# A helical minibinder against an Azospirillum ribbon-helix-helix protein

The starting design is an 89-residue helical minibinder, set against a ribbon-helix-helix domain-containing protein from Azospirillum thermophilum. All structures and binding changes here are computed predictions, not observations.

Target sequence: MARTSGGKEGPLLVCRNVKVSGRRTSLRMEPYIWESLKEICEREGMTLNEICTQIDQRKGEANLTASIRVFIVSYYRTAIGVRGFSENGPSSILRKAMDDAVPLDD

Starting binder: SPEEMLIKLLKEWGKNPKEIVKDIAEIDHPRIIKNVFDIFKHFFKDDPEFLEKMIEALKEVIPKAPPKIQKVLKEIKKEFEEALKKLKQ

Co-folded model of the target and the binder:
Amino acid sequence: MARTSGGKEGPLLVCRNVKVSGRRTSLRMEPYIWESLKEICEREGMTLNEICTQIDQRKGEANLTASIRVFIVSYYRTAIGVRGFSENGPSSILRKAMDDAVPLDD
Amino acid sequence: SPEEMLIKLLKEWGKNPKEIVKDIAEIDHPRIIKNVFDIFKHFFKDDPEFLEKMIEALKEVIPKAPPKIQKVLKEIKKEFEEALKKLKQ
Repeated sequence: MARTSGGKEGPLLVCRNVKVSGRRTSLRMEPYIWESLKEICEREGMTLNEICTQIDQRKGEANLTASIRVFIVSYYRTAIGVRGFSENGPSSILRKAMDDAVPLDD
Repeated sequence: SPEEMLIKLLKEWGKNPKEIVKDIAEIDHPRIIKNVFDIFKHFFKDDPEFLEKMIEALKEVIPKAPPKIQKVLKEIKKEFEEALKKLKQ
């Protein structure tokens, strides 16, 4: 088991430093989460810092890594469902996924 | 493809039902919580081991959750219990 926070039975977590809302933050998440974030960043033309910042600004009191996981699920579900919207570009997928996963208000 | 990425994500995250419930309950938003659990229920509807583990994880988390989301978690648990019951028939 690589150096992780999961201990003897948890998933392998990869720790990376990310600049979120102007502050350096240490995030510990599974490799497949990091891979998904990389792909979404590439599709949206955004950096990891920018996406994490948007999530952080919207999440309110929720845990940032939990919010990131929900966002990724929502992003791919949205991408599957918006074939009729795809001509407007990837930013419409990002906006809907953020609204569905990390709404600013109740 | 988005479908392949979603399938991969759900399979990997689904290995740890307790972590799913813990992470999603921290979102503290009933509508979002319901939406994500519906995705898991649909994807794992034919997997009794997953359904059993999810029900057990929900039992553990519900009493610790904020009152405003306890109601939705109880509804979700009943839905997983119903899905499991159908498989055992």

The binder's first helix lays P2, M5, L6, L9 and W13 along a largely hydrophobic target surface that includes Y32, I72, V73, Y76 and I80. From the second helix, I27 rests on target A66 and V70, while D23 forms a salt bridge with target R69. The loop residue H29 and the third helix's I32 meet the target's tail around P103, and binder I39 lies against target V73 and R77.

Each variant is built from and compared with the parent sequence, meaning the best design up to that point. Changes always refer to binder residues.

## The second helix's edge

Binding by the E26I variant is predicted to trail that of the parent sequence. E26 only grazes target A62 and N63, and with isoleucine there is no reliable pose to inspect. A polar side chain may suit this rim better, though such light contacts do not explain the loss.

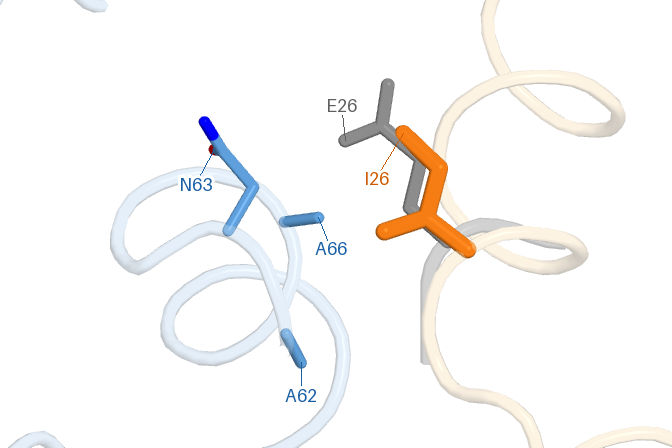
E26I near target A62, N63 and A66, with the old side chain in gray, the new one in orange and the target's residues in blue. The close-ups each come from a single predicted structure, whose polar contacts are dashed; some don't hold up in repeat predictions, and the text doesn't count them.

## The first and third helices

When M5H, L6V and R31M are introduced together, predicted binding is weakened. In the parent sequence, M5 lies against target E39 and Y76, L6 against target Y76 and I80, and third-helix R31 brushes target P103. The variant has no dependable placement. Shortening L6 could cost hydrophobic packing, but the three changes cannot be separated.

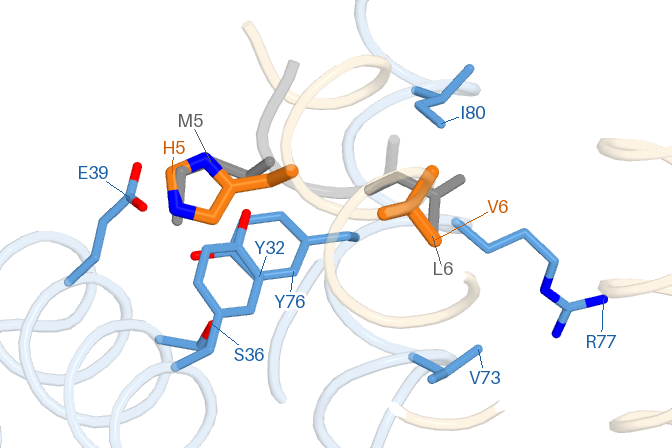
L6V and M5H beside target E39, V73, Y76 and I80.

With L6V and I32M, the complex is expected to form less readily. Both residues start out packed, L6 on target Y76 and I80 and I32 on target D100, A101 and P103, and again the new pose is uncertain. L6V is common to this variant and the previous one, which makes it a suspect without isolating it.

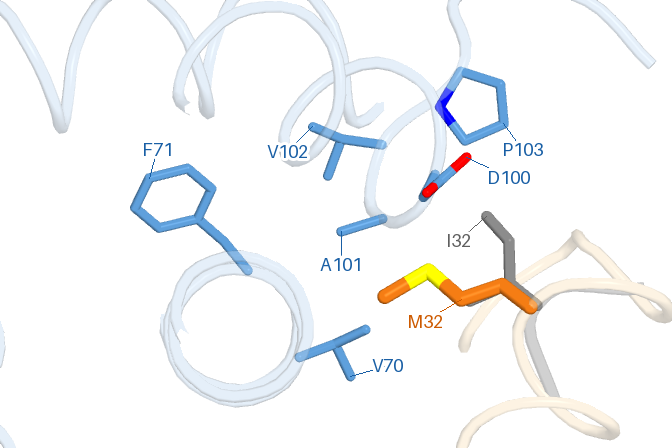
I32M near target D100, A101 and P103, with the variant laid onto the earlier design's pose.

Carrying M5K, the modelled complex appears far more stable than the parent sequence's. Lysine keeps methionine's packing against target E39 and Y76 and adds a salt bridge to E39. Its hydrocarbon stem and charged tip plausibly suit a spot where an aromatic ring sits beside an acid. Nearby, binder L6 gains target R77, L10 gains target V73, and L9 trades target V73 for Y76, although binder K8 loses its salt bridge to target E35. M5K is carried forward.

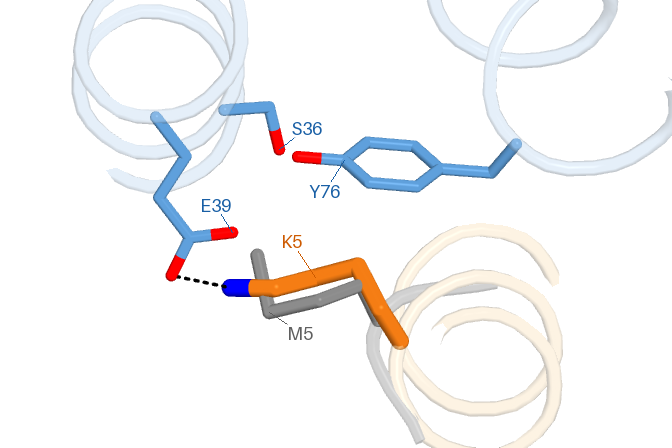
M5K with target S36, E39 and Y76.

The L6F, I32W and F43M mutant looks like a large step backward in predicted binding. Beforehand, L6 nestles among target V73, Y76, R77 and I80, I32 sits on target A101 and P103, and third-helix F43 skims target R77 and I80. No convincing pose emerges afterward. Large rings at two packed positions may crowd the interface, but that is only an inference.

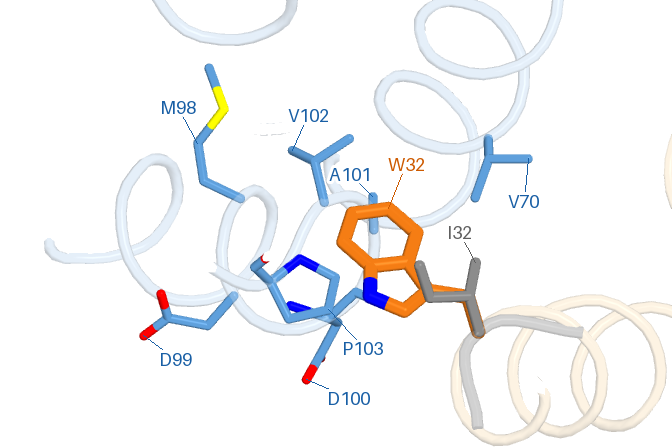
I32W near target V70, A101 and P103, with the variant laid onto the earlier design's pose.

Binding by the P2D, L6A and I27T variant is computed to fall far behind that of the parent sequence. P2 lay on target A79 and I80; aspartate keeps A79 and pairs with target R43, but comes close to the like charge of target E39. A6 hardly reaches target Y76 and I80, and T27 only brushes target A62 and V70, where isoleucine packed on V70. Binder L9 also loses target Y32, while I32 gains target V70. Thinner packing and charge repulsion could both contribute.

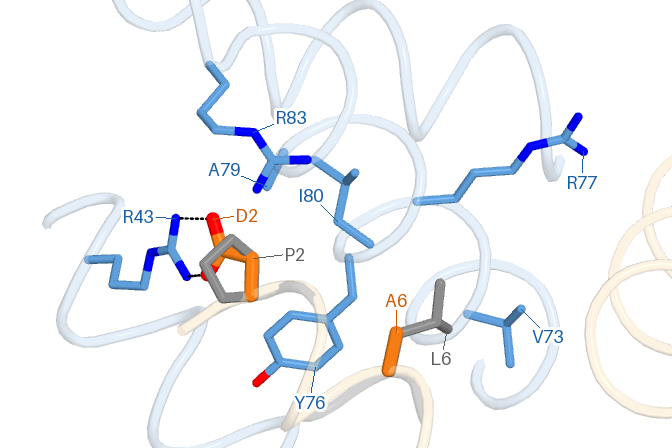
P2D and L6A near target R43, Y76, A79 and I80.

When K41V is introduced, predicted binding is essentially unchanged. Neither residue at this third-helix position makes a lasting contact with the target, so there is little to gain or lose. The parent sequence keeps K41.

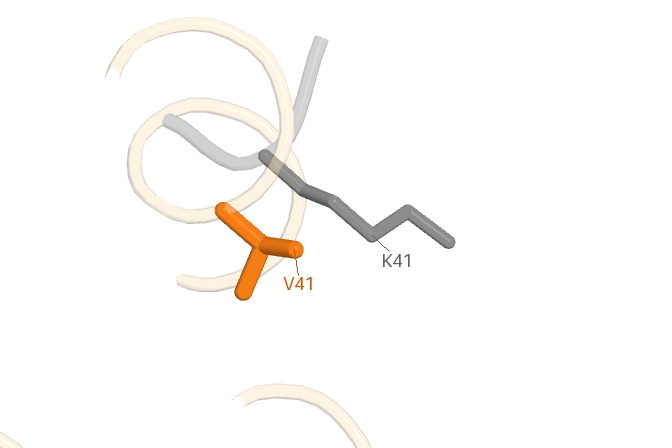
K41V, with no target residue close enough to be drawn.

## Around the edges of the interface

With D23L, R31E and I39V, the modelled complex forms less readily. L23 packs on target A66 but cannot replace aspartate's salt bridge to target R69. E31 loses the hydrogen bond that arginine now makes to the backbone of target D99, and it puts an acid near an acidic tail. Binder H29 also leaves target P103. Since V39 retains target V73 and R77, the lost polar contacts are the likelier cause.

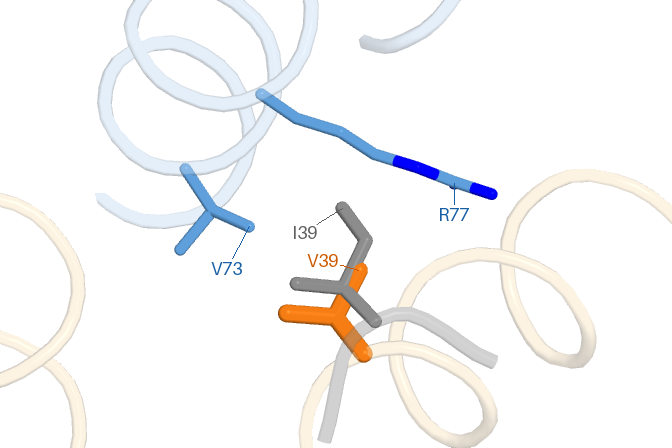
I39V against target V73 and R77.

Carrying E12I and F43Y, the complex is predicted to be more stable than the parent sequence's. In the first helix, I12 keeps glutamate's contact with target Y32 and adds target E30. Y43 just touches target I80, where phenylalanine skimmed both R77 and I80. Binder K5 gains hydrogen bonds to target Y32 and S36, while L6 loses target Y76 and I27 loses target V70. Neither change can claim the gain alone, and both are carried forward.

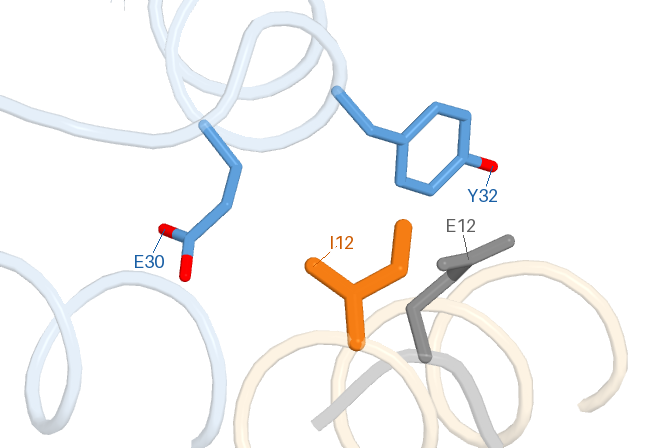
E12I beside target E30 and Y32.

The I12E, D28L and I32V mutant looks like a predicted improvement. Position 12 returns to glutamate, keeping target Y32 and giving up E30. In the loop, D28 had no steady contact, whereas L28 packs on target E61, perhaps helped by removing an acid near another acid. The smaller V32 still covers target A101 and P103.

Elsewhere, binder K5 loses its new hydrogen bonds, but D23 pairs with target R69, and backbone hydrogen bonds link binder W13 to target Y32 and binder E26 to target N63. The credit cannot be divided, and all three changes enter the parent sequence.

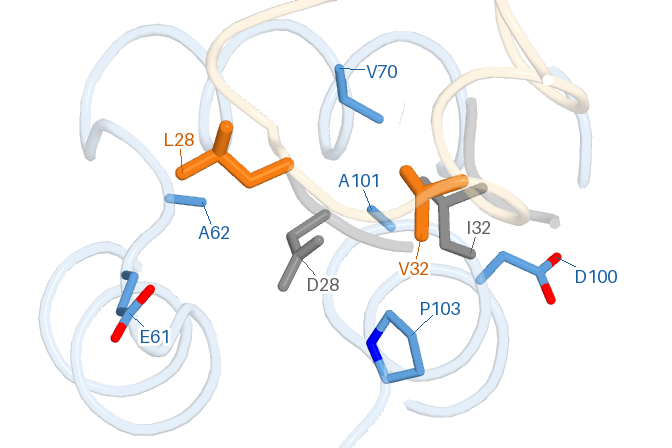
I32V and D28L near target E61, A101 and P103.

## The first two helices and the loop beyond

Binding by the D23Q, I27V and H29K variant is predicted to trail far behind that of the parent sequence. Before the changes, D23 pairs with target R69, I27 covers target A66, S67 and V70, and H29 packs on target P103 while hydrogen bonding to D105. The variant docks differently, with Q23 and V27 on target I80 and K29 on target E39. Losing two polar anchors at once might explain the move.

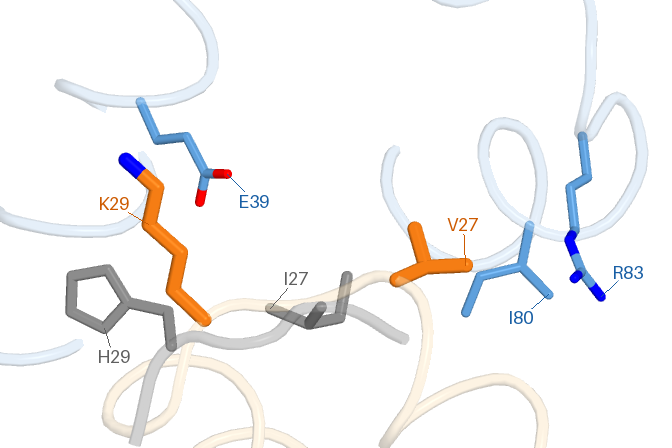
I27V and H29K with target E39, I80 and R83, the old binder laid onto the new pose.

When L9T and I27V are introduced, computed binding stays about the same. L9 packed on target Y32, I72 and Y76, which threonine touches only lightly. V27 keeps target A66 and V70 but lets go of S67. Binder L6 regains target Y76, which may offset the looser fit. Neither change is kept.

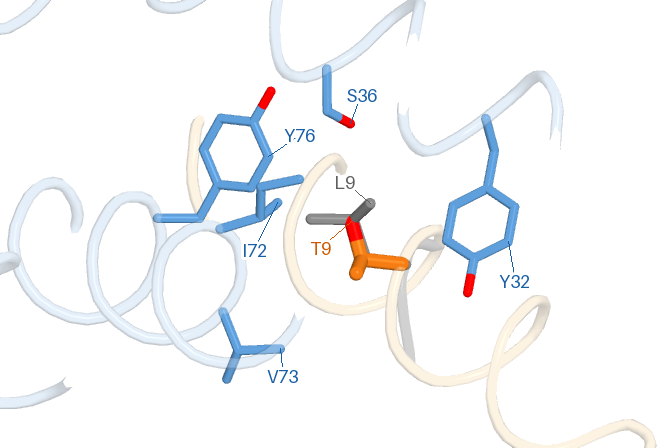
L9T among target Y32, S36, I72, V73 and Y76.

With L6T alone, the complex is expected to form much less readily. Leucine packed on target V73 and R77; the shorter, more polar threonine merely grazes target R69, V70 and V73 in a different pose. Position 6 seems to need leucine's size and shape, which fits the losses in variants carrying valine, alanine or phenylalanine there.

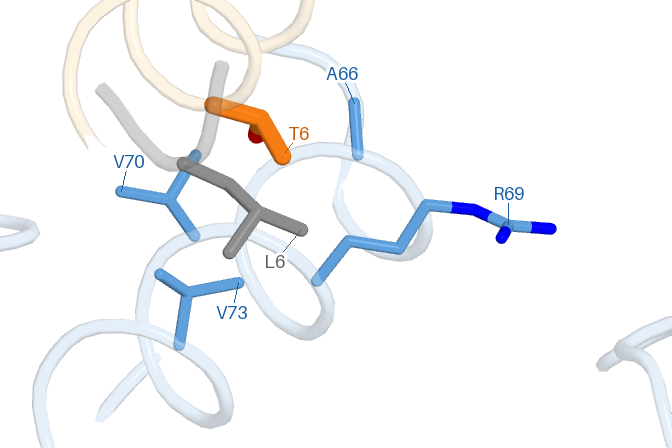
L6T near target R69, V70 and V73, with the old binder laid onto the new pose.

Carrying only I27V, the modelled complex appears as stable as the parent sequence's. Valine again holds target A66 and V70 without S67, so isoleucine's extra carbon seems dispensable. This also suggests that L9T was roughly neutral in the earlier pair. The parent sequence retains I27.

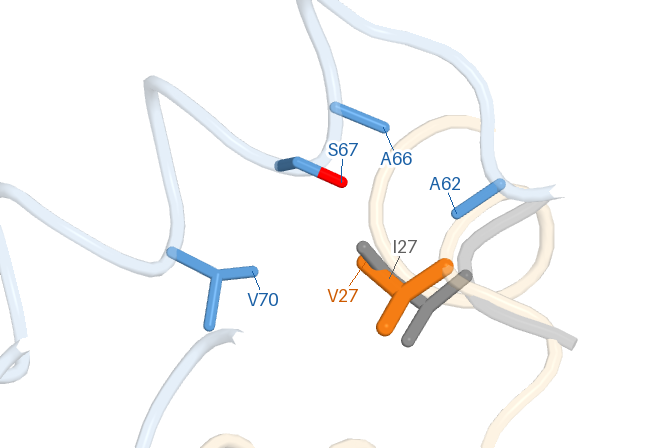
I27V against target A62, A66, S67 and V70.

The single D23Q mutant looks like a large step backward in the prediction. Neutral glutamine cannot form the salt bridge to target R69, and the binder settles in another pose with Q23 on target I80. Together with the loss in the variant carrying D23L, this suggests that the negative charge helps fix the binder's position.

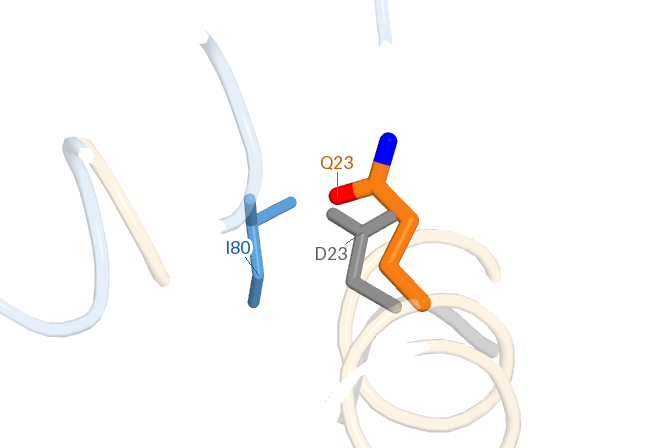
D23Q beside target I80, with the old binder laid onto the new pose.

## The loop and the target's tail

Binding by the H29K and I76V variant is computed to lag far behind that of the parent sequence. K29 makes no steady contact, giving up histidine's hold on target P103 and D105. Binder position 76, in the fifth helix, has no lasting target contact with either residue. The pose shifts, pulling binder L9 off target Y76 and I27 off target S67.

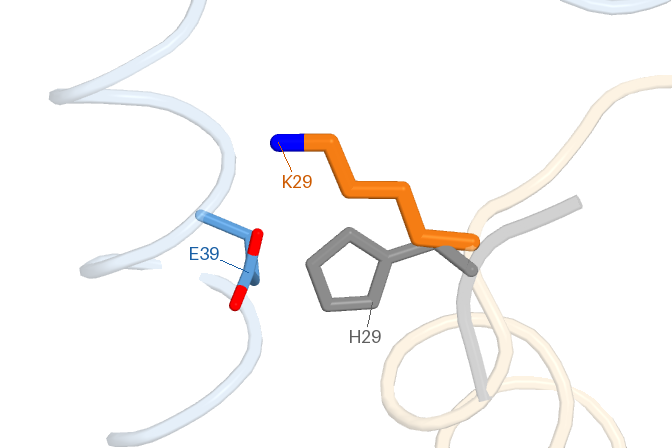
H29K with target E39, the old binder laid onto the new pose.

When H29K is introduced by itself, predicted binding is greatly weakened, so I76V is not needed to explain the previous loss. The pose shifts again, and lysine leaves target P103 and D105, only brushing target R43. A positive charge might seem ideal for an acidic tail, but histidine's ring probably fits better because it can lie against proline and hydrogen bond at once.

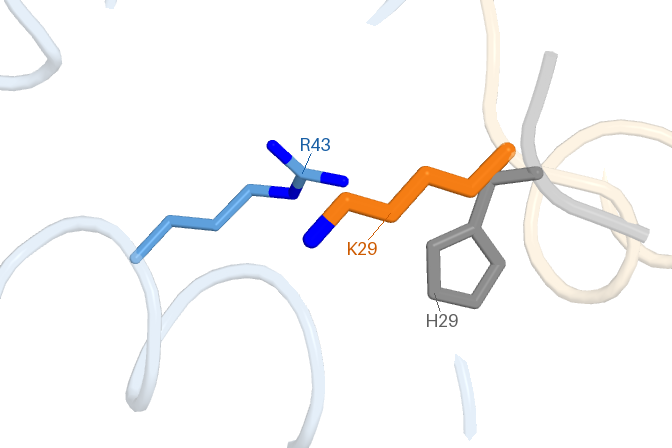
H29K with target R43, the old binder laid onto the new pose.

With L28P, H29N and V36F, the modelled complex forms less readily. P28 keeps target E61 and adds A62, while third-helix F36 adds target V73 to valine's contact with V70. However, N29 only skims target P103 and D106, without the hydrogen bond to D105. Binder E26 also loses target N63, and I27 loses target S67. The missing histidine and a stiffer loop are both possible causes.

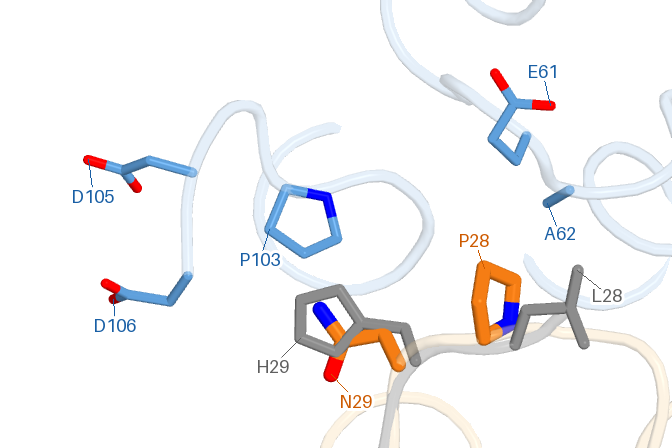
L28P and H29N near target E61, A62, P103 and D105.

## What the target wants

The best design carries M5K, D28L, I32V and F43Y. It is predicted to bind far better than the starting design, with a confidently modelled interface.

Final binder: SPEEKLIKLLKEWGKNPKEIVKDIAEILHPRVIKNVFDIFKHYFKDDPEFLEKMIEALKEVIPKAPPKIQKVLKEIKKEFEEALKKLKQ

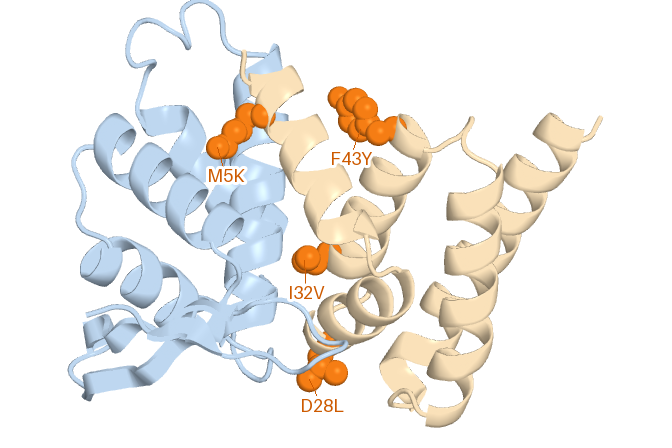
The whole final complex, with the target in pale blue, the binder in pale orange and side chains that differ from the start as orange spheres.

The predictions favor a hydrophobic center held in place by specific polar contacts. Single changes give the firmest support for four binder residues: lysine at 5 to pair with target E39, leucine at 6 to pack on target V73 and R77, aspartate at 23 to meet target R69, and histidine at 29 to span target P103 and D105.

Binder W13 and I39 also cover target V73, though W13 is never varied. Position 27 accepts isoleucine or valine against target V70, and position 9 appears to tolerate threonine. Leucine at 28, valine at 32 and tyrosine at 43 are favored only as parts of combinations.

The predictions argue against shrinking L6, neutralizing D23, replacing H29 with lysine or putting isoleucine at 26. More tentatively, they discourage large rings at binder positions 6 and 32, and added acids near the target's E39 or its acidic tail.